User: The target is prefoldin subunit alpha from Nitrososphaerota: MSAEERLYSLAAQLKMLEAYLNDLIAREATIVRFVQDARLAIDAIRGLDAKDGGDLYTLMPIGMGVYVHAKVSTKDKLLVSVGSGVAIEKSREDAIAYIESRVKELESALISISNQKQELQSRIEGVRGEMNSIMQQMQGEERQRQKG

The starting minibinder is: MTREEFLEKAREIIKFVKENFKPKDLSPEERKKKLRFSIHLVGQAEGLNADQVKEAKEIFDAQ

Modelled complex:
Amino acid sequence: MSAEERLYSLAAQLKMLEAYLNDLIAREATIVRFVQDARLAIDAIRGLDAKDGGDLYTLMPIGMGVYVHAKVSTKDKLLVSVGSGVAIEKSREDAIAYIESRVKELESALISISNQKQELQSRIEGVRGEMNSIMQQMQGEERQRQKG
Amino acid sequence: MTREEFLEKAREIIKFVKENFKPKDLSPEERKKKLRFSIHLVGQAEGLNADQVKEAKEIFDAQ
């Protein structure tokens, strides 16, 4: 395989590795956002303290900077969507446990993605280094021809 | 978002919620709890992440 052919092959490989790295980064960002949303939900649920009962007053955003004055039941169970258009009533504690279980699965995925990213970055550095070495050799050979 | 931009936004959210709080005749403890919940929802609507919402509530608690 000529040096030019090897450079083309390495460039193609680099392009594939970089695309995969970008995909991992995007997937990581999606999971991080979900975990943040989950933490917000858990904190909101804990704020629905039913101590002494009664409705919880709140300003409820409905979008575009518009708010309604709302009363939120603190005695009712929460309605939790569990997929496929199915919703289940859960206590606050059970809803939090459900969310925490989902978060633990996603945190495991984040660890796996982090390991894959690190390995992929090392591969990319290796490919770039080999490409640079070949290009330096080609420049050295060109200088020798010009002198000779 | 810079640290200063966050702190300014957090103070604005706290002020907004306090100024538009309708309920009367609540104990200071009950009032504080209900204001904290509103700060949570407004902060979320304003694009604060979980850590930022938590800190906004802590700033409110310190007042």

How does it sit on the target?

Model: It has no reliably predicted placement. Every structure and binding outcome here is computed rather than measured.

User: The first round is S38L+E46K, in the binder's second helix, where neither residue has a dependable contact. How would it change engagement?

Model: It weakens predicted engagement. The placement stays uncertain, so contacts offer no explanation. The starting design stays.

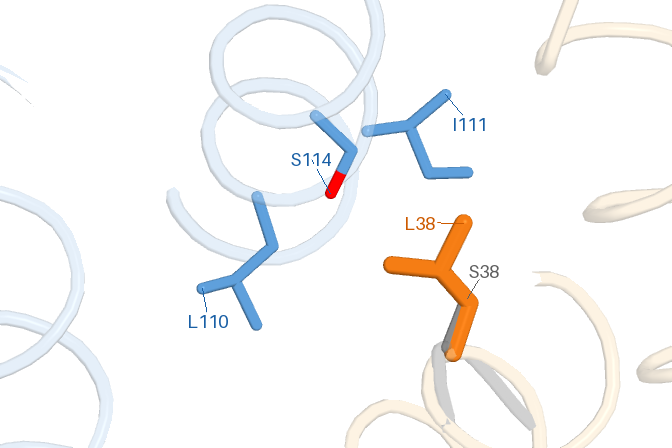
S38L near target L110, I111 and S114, with the old binder overlaid on the new pose, the old side chain gray, the new orange and target residues blue. Here and below, any dashes link polar atoms that lie close in one sampled model; the text goes by what most predictions agree on, which may be fewer bonds.

User: Does L35M+F37Y, in the same unplaced helix, lose or gain affinity?

Model: It gains predicted affinity and becomes the best design so far. Y37 lies against the target's A44, G47, L48, L56 and T58 and hydrogen-bonds to A44's backbone. M35 makes no consistent contact, but neither mutation is tested alone.

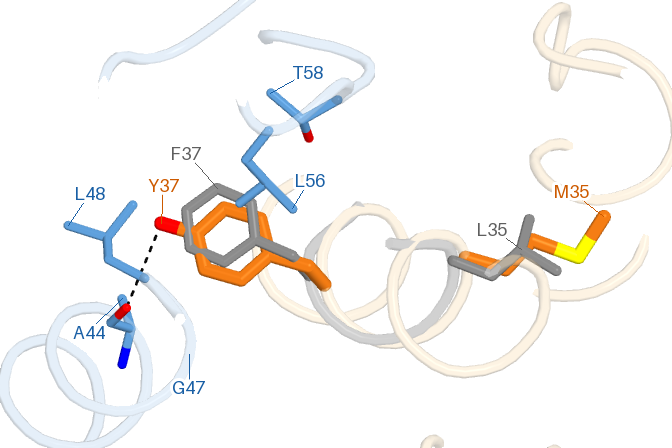
L35M+F37Y with target A44, G47, L48, L56 and T58.

User: The binder's loop residue K22 rests on target H69. Is K22E stronger or weaker?

Model: Weaker, as modelled, so it is dropped. Glutamate only grazes target Y57, perhaps lacking the reach or charge that suits lysine here.

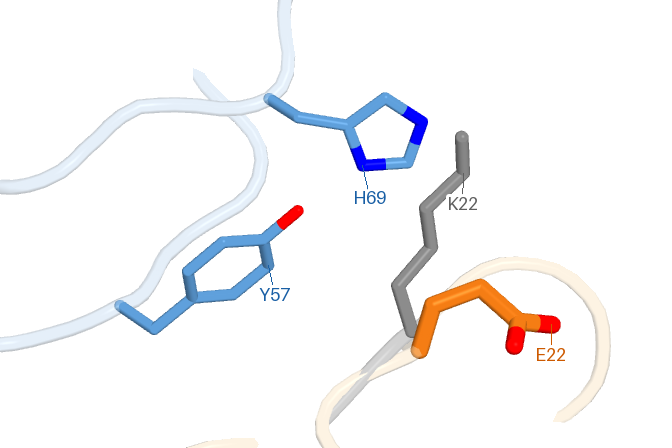
K22E with target Y57 and H69.

User: Next along the loop, P23 leans on target Y57. What does P23A do to engagement?

Model: Predicted engagement weakens, and proline stays. Alanine keeps the contact, so the cost may be a floppier loop.

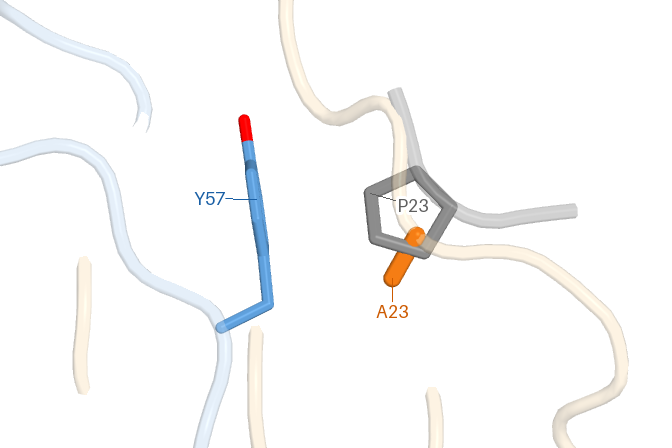
P23A with target Y57.

User: K22S+L48Q changes the lysine on target H69 and a loop leucine brushing target L40. Does affinity fall or rise?

Model: Predicted affinity falls sharply, and the pair is discarded. The binder no longer has a dependable placement, and either mutation could be responsible.

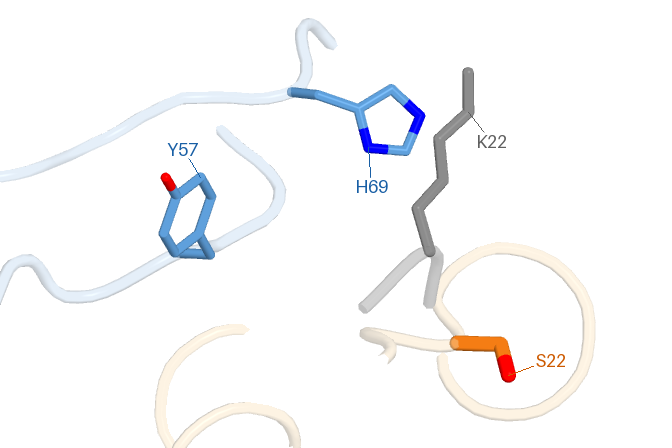
K22S with target Y57 and H69.

User: The binder's A56, in its third helix, has no lasting target contact. Is A56L stronger or weaker?

Model: Stronger in prediction, and it is carried forward. The contacts don't explain why. Leucine also stays off the target, binder Y37 and E46 lose hydrogen bonds, and binder K33 approaches the like-charged target K51. Leucine may stabilize the binder's own fold.

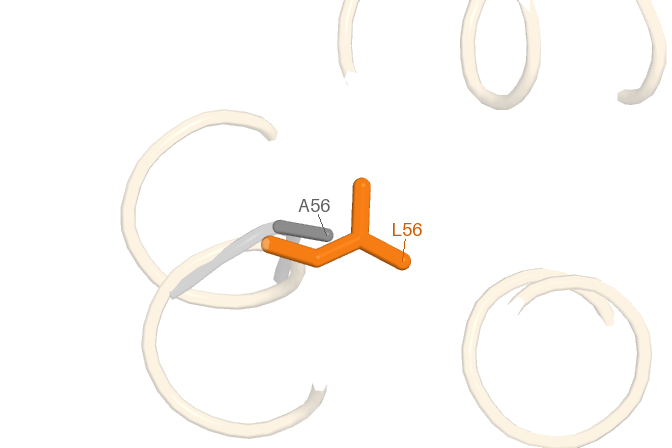
A56L, with no target residue close enough to draw.

User: K34, in the second helix, skims target Y57. How does K34N affect engagement?

Model: It strengthens predicted engagement and joins the best design so far. Asparagine lightly touches target L56 and Y57, while binder K22 loses its hold on Y57. Binder K33 no longer crowds target K51, so reduced repulsion may explain the gain.

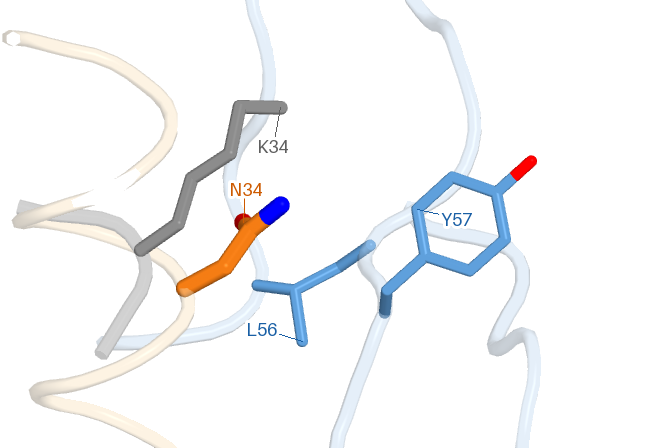
K34N with target L56 and Y57.

User: The binder's H40 sits against target L40, D43 and A44, hydrogen-bonding to L40's backbone. Does H40Y lose or gain affinity?

Model: It loses a great deal of predicted affinity, so histidine stays. Tyrosine gives up the hydrogen bond and the D43 contact, and binder Y37 slips off target G47 and T58. Binder R36 gains a salt bridge to target D43, but the longer ring probably fits poorly.

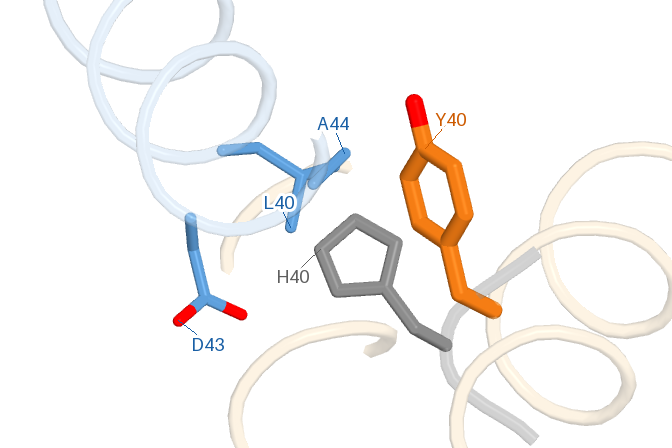
H40Y with target L40, D43 and A44.

User: S38 hydrogen-bonds to target T58 and the backbone of L59. Is S38H stronger or weaker?

Model: Far weaker by prediction, with no trustworthy placement, so serine stays. A small hydroxyl group probably fits against this strand where a ring cannot.

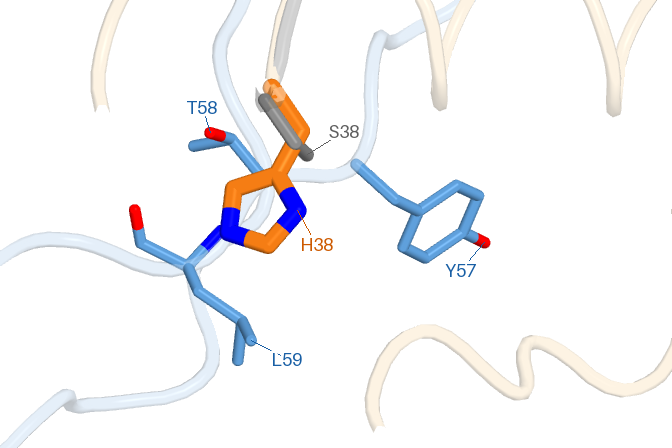
S38H with target Y57, T58 and L59.

User: E30 contacts target K51, and Y37 covers the patch around target G47. How would E30D+Y37V change engagement?

Model: It greatly weakens predicted engagement and is dropped. Aspartate loses steady contact, and valine only skims target G47, L56 and T58. Both side chains may be too short, though their effects can't be separated.

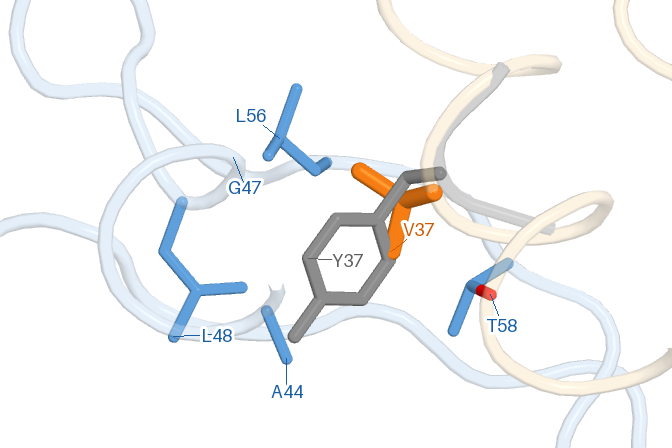
Y37V with target A44, G47, L48, L56 and T58.

User: Late in the second helix, Q44 rests on target L40 and E46 brushes target Y67. Does Q44A+E46L lose or gain affinity?

Model: Neither, in the prediction, so it isn't kept. Both contacts persist, suggesting that neither needs a polar group.

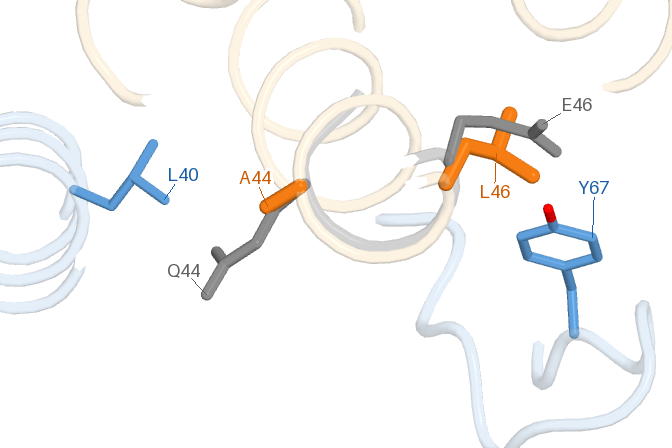
Q44A+E46L with target L40 and Y67.

User: N34 grazes target L56 and Y57, while Y37 still covers its patch. Is N34Q+Y37F stronger or weaker?

Model: Stronger, as computed, making it the best design so far. Glutamine settles against target L56 and hydrogen-bonds to Y57's backbone, as does binder N20. Phenylalanine covers the same patch, so the hydroxyl looks dispensable. Glutamine's longer reach may help, but the credit belongs to the pair.

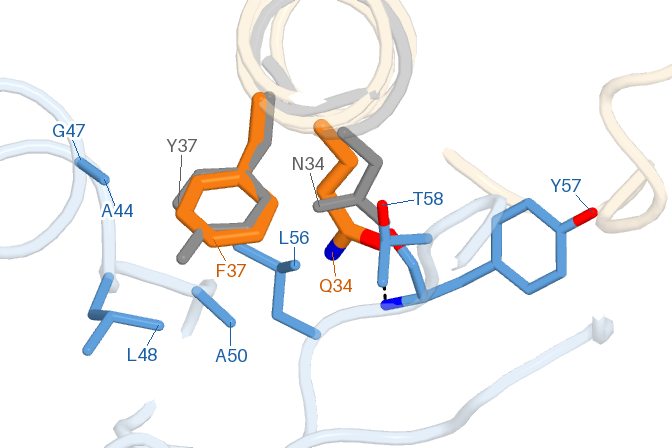
N34Q+Y37F with target A44, G47, L48, L56, Y57 and T58.

User: F16, in the first helix, lies against target L59 and Y67. What does F16Y do to engagement?

Model: Predicted engagement is about unchanged, and phenylalanine stays. Tyrosine keeps both contacts, so the ring likely does the work.

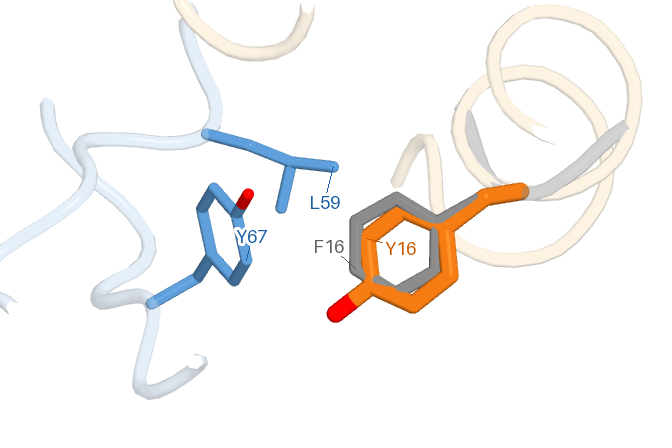
F16Y with target L59 and Y67.

User: V17P+H40W replaces a first-helix valine brushing target L59 and the histidine bonded to target L40's backbone. Does affinity fall or rise?

Model: Predicted affinity falls steeply, and both are rejected. The placement becomes uncertain. Proline can break a helix and tryptophan may be too bulky, so either could be to blame.

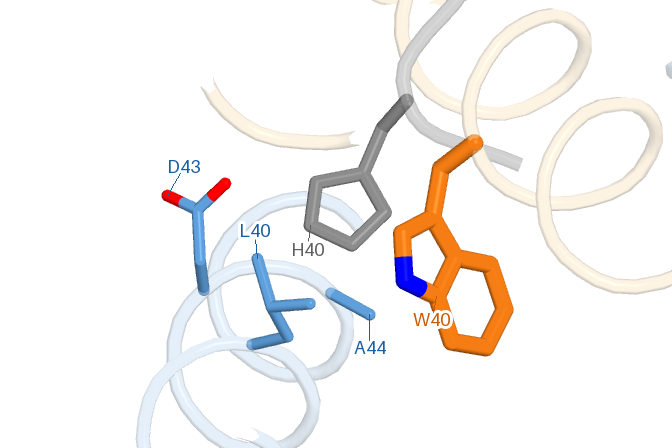
H40W with target L40, D43 and A44.

User: V42, in the second helix, contacts target Y67. Is V42I stronger or weaker?

Model: About on par in prediction, so valine stays. Isoleucine also reaches target P61, but binder N20 loses its backbone hydrogen bond, perhaps offsetting that.

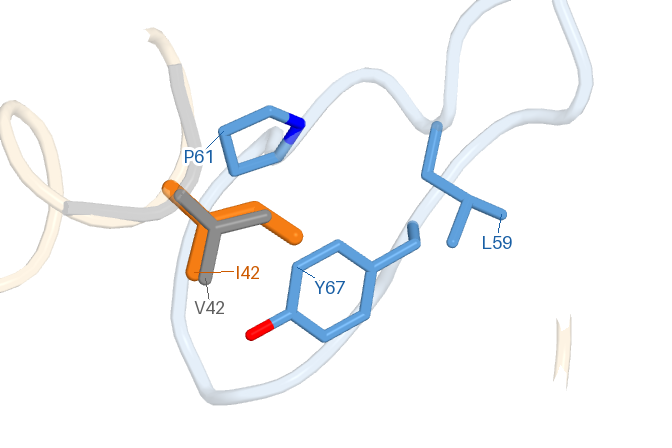
V42I with target L59, P61 and Y67.

User: Loop residues F21 and P23 both lean on target Y57. How would F21L+P23A change engagement?

Model: It weakens predicted engagement and is set aside. Leucine moves to target T58, alanine loses steady contact, and binder K24 meets Y57 instead. The loop seems to rearrange, and since P23A alone also hurts, F21L's share is unclear.

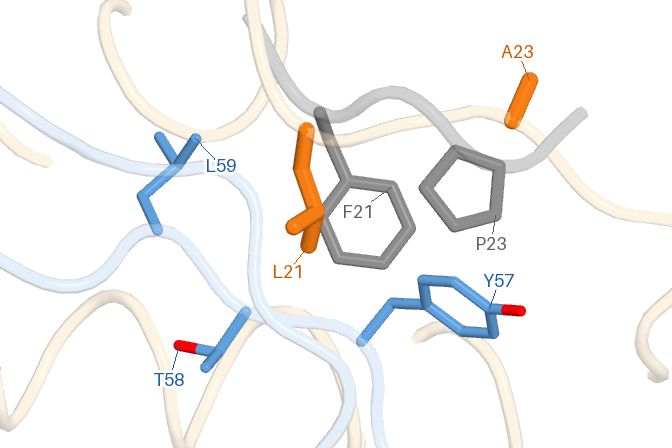
F21L+P23A with target Y57, T58 and L59.

User: A45, in the second helix, sits on target P61. Does A45Q lose or gain affinity?

Model: Neither, as modelled, and alanine stays. Glutamine keeps that contact, suggesting spare room but nothing more to grip.

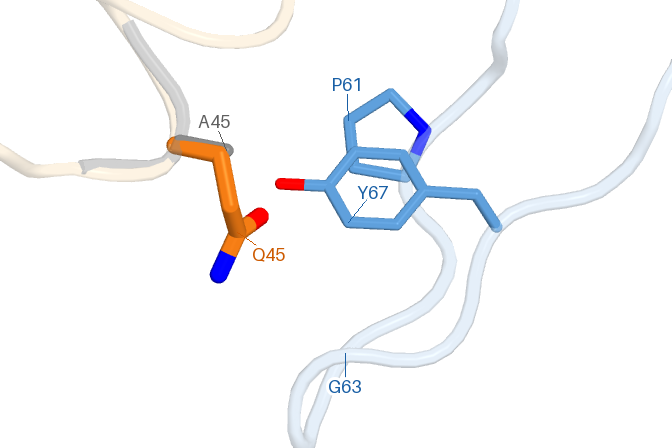
A45Q with target P61, G63 and Y67.

User: R11, in the first helix, has no regular target contact, and Q44 touches target L40. Is R11K+Q44A stronger or weaker?

Model: The predictions put it about level, so it isn't adopted. Lysine stays off the target, and alanine again seems enough to meet L40.

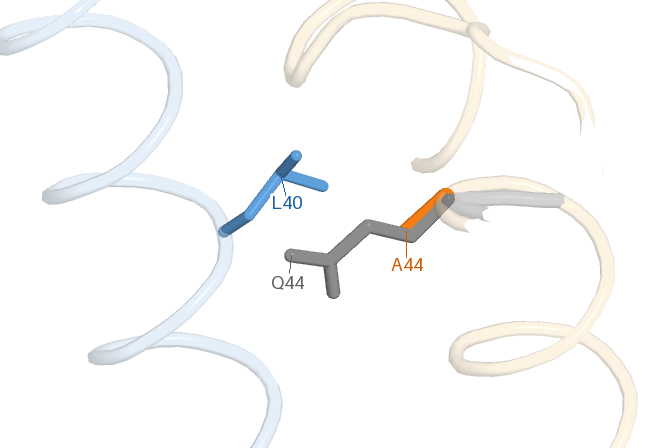
Q44A with target L40.

User: N20, ending the first helix, hydrogen-bonds through its backbone to target Y57. How does N20Y affect engagement?

Model: Predicted engagement hardly changes, and asparagine stays. The bond disappears, but light contacts with target Y57, L59 and H69 may compensate.

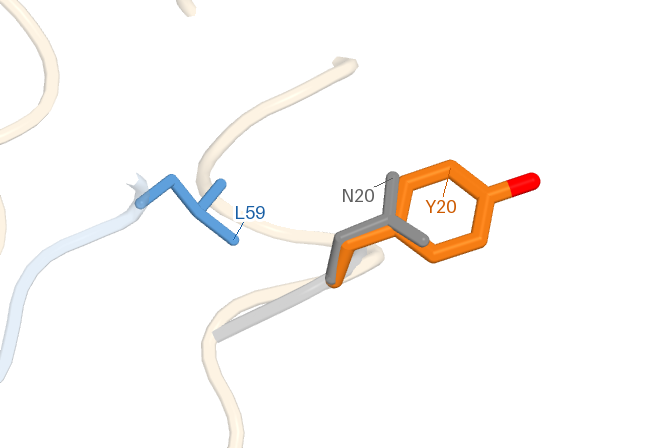
N20Y with target L59.

User: Which design is best overall, and what does this target want?

Model: The best comes from the N34Q+Y37F round: MTREEFLEKAREIIKFVKENFKPKDLSPEERKKQMRFSIHLVGQAEGLNADQVKELKEIFDAQ

It is predicted to bind far better than the start, with a confident interface. Position 37 is phenylalanine again, so the net mutations are K34Q+L35M+A56L, of which only Q34 steadily touches the target.

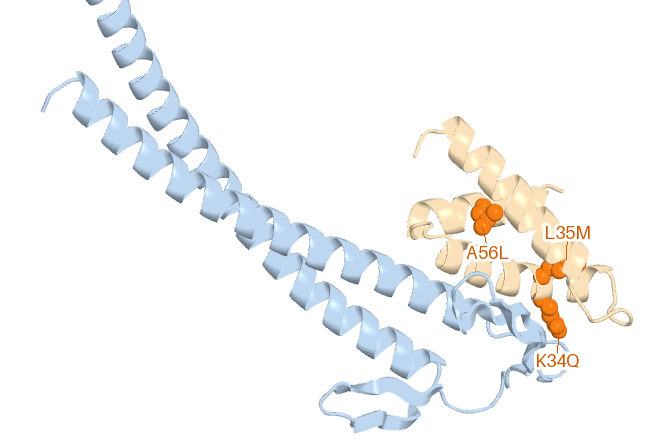
The final complex, with the target pale blue, the binder pale orange and side chains that differ from the start as orange spheres.

The predictions favor a binder whose second helix spans the target's helix and neighboring strand. They favor an aromatic ring at binder position 37 on the largely nonpolar patch around target G47, a small serine at 38 bonding to target T58 and L59, histidine at 40 bonding to target L40's backbone, and a neutral amide at 34 beside target Y57.

Around that core, the favored design keeps K22 and P23 in the loop against target Y57, a ring at 16 on target L59 and Y67, and leucine at binder position 56. Binder E30 meets target K51, and binder K33 and D51 form salt bridges with target D49 and R39, respectively. Untested binder residues L41 and V53 add nonpolar contact.

Binder positions 20, 42, 44, 45 and 46 tolerate the substitutions tried, without predicted gain. The predictions argue against bulkier residues at 38 or 40, glutamate at 22, losing the loop proline, and shortening 30 and 37 together.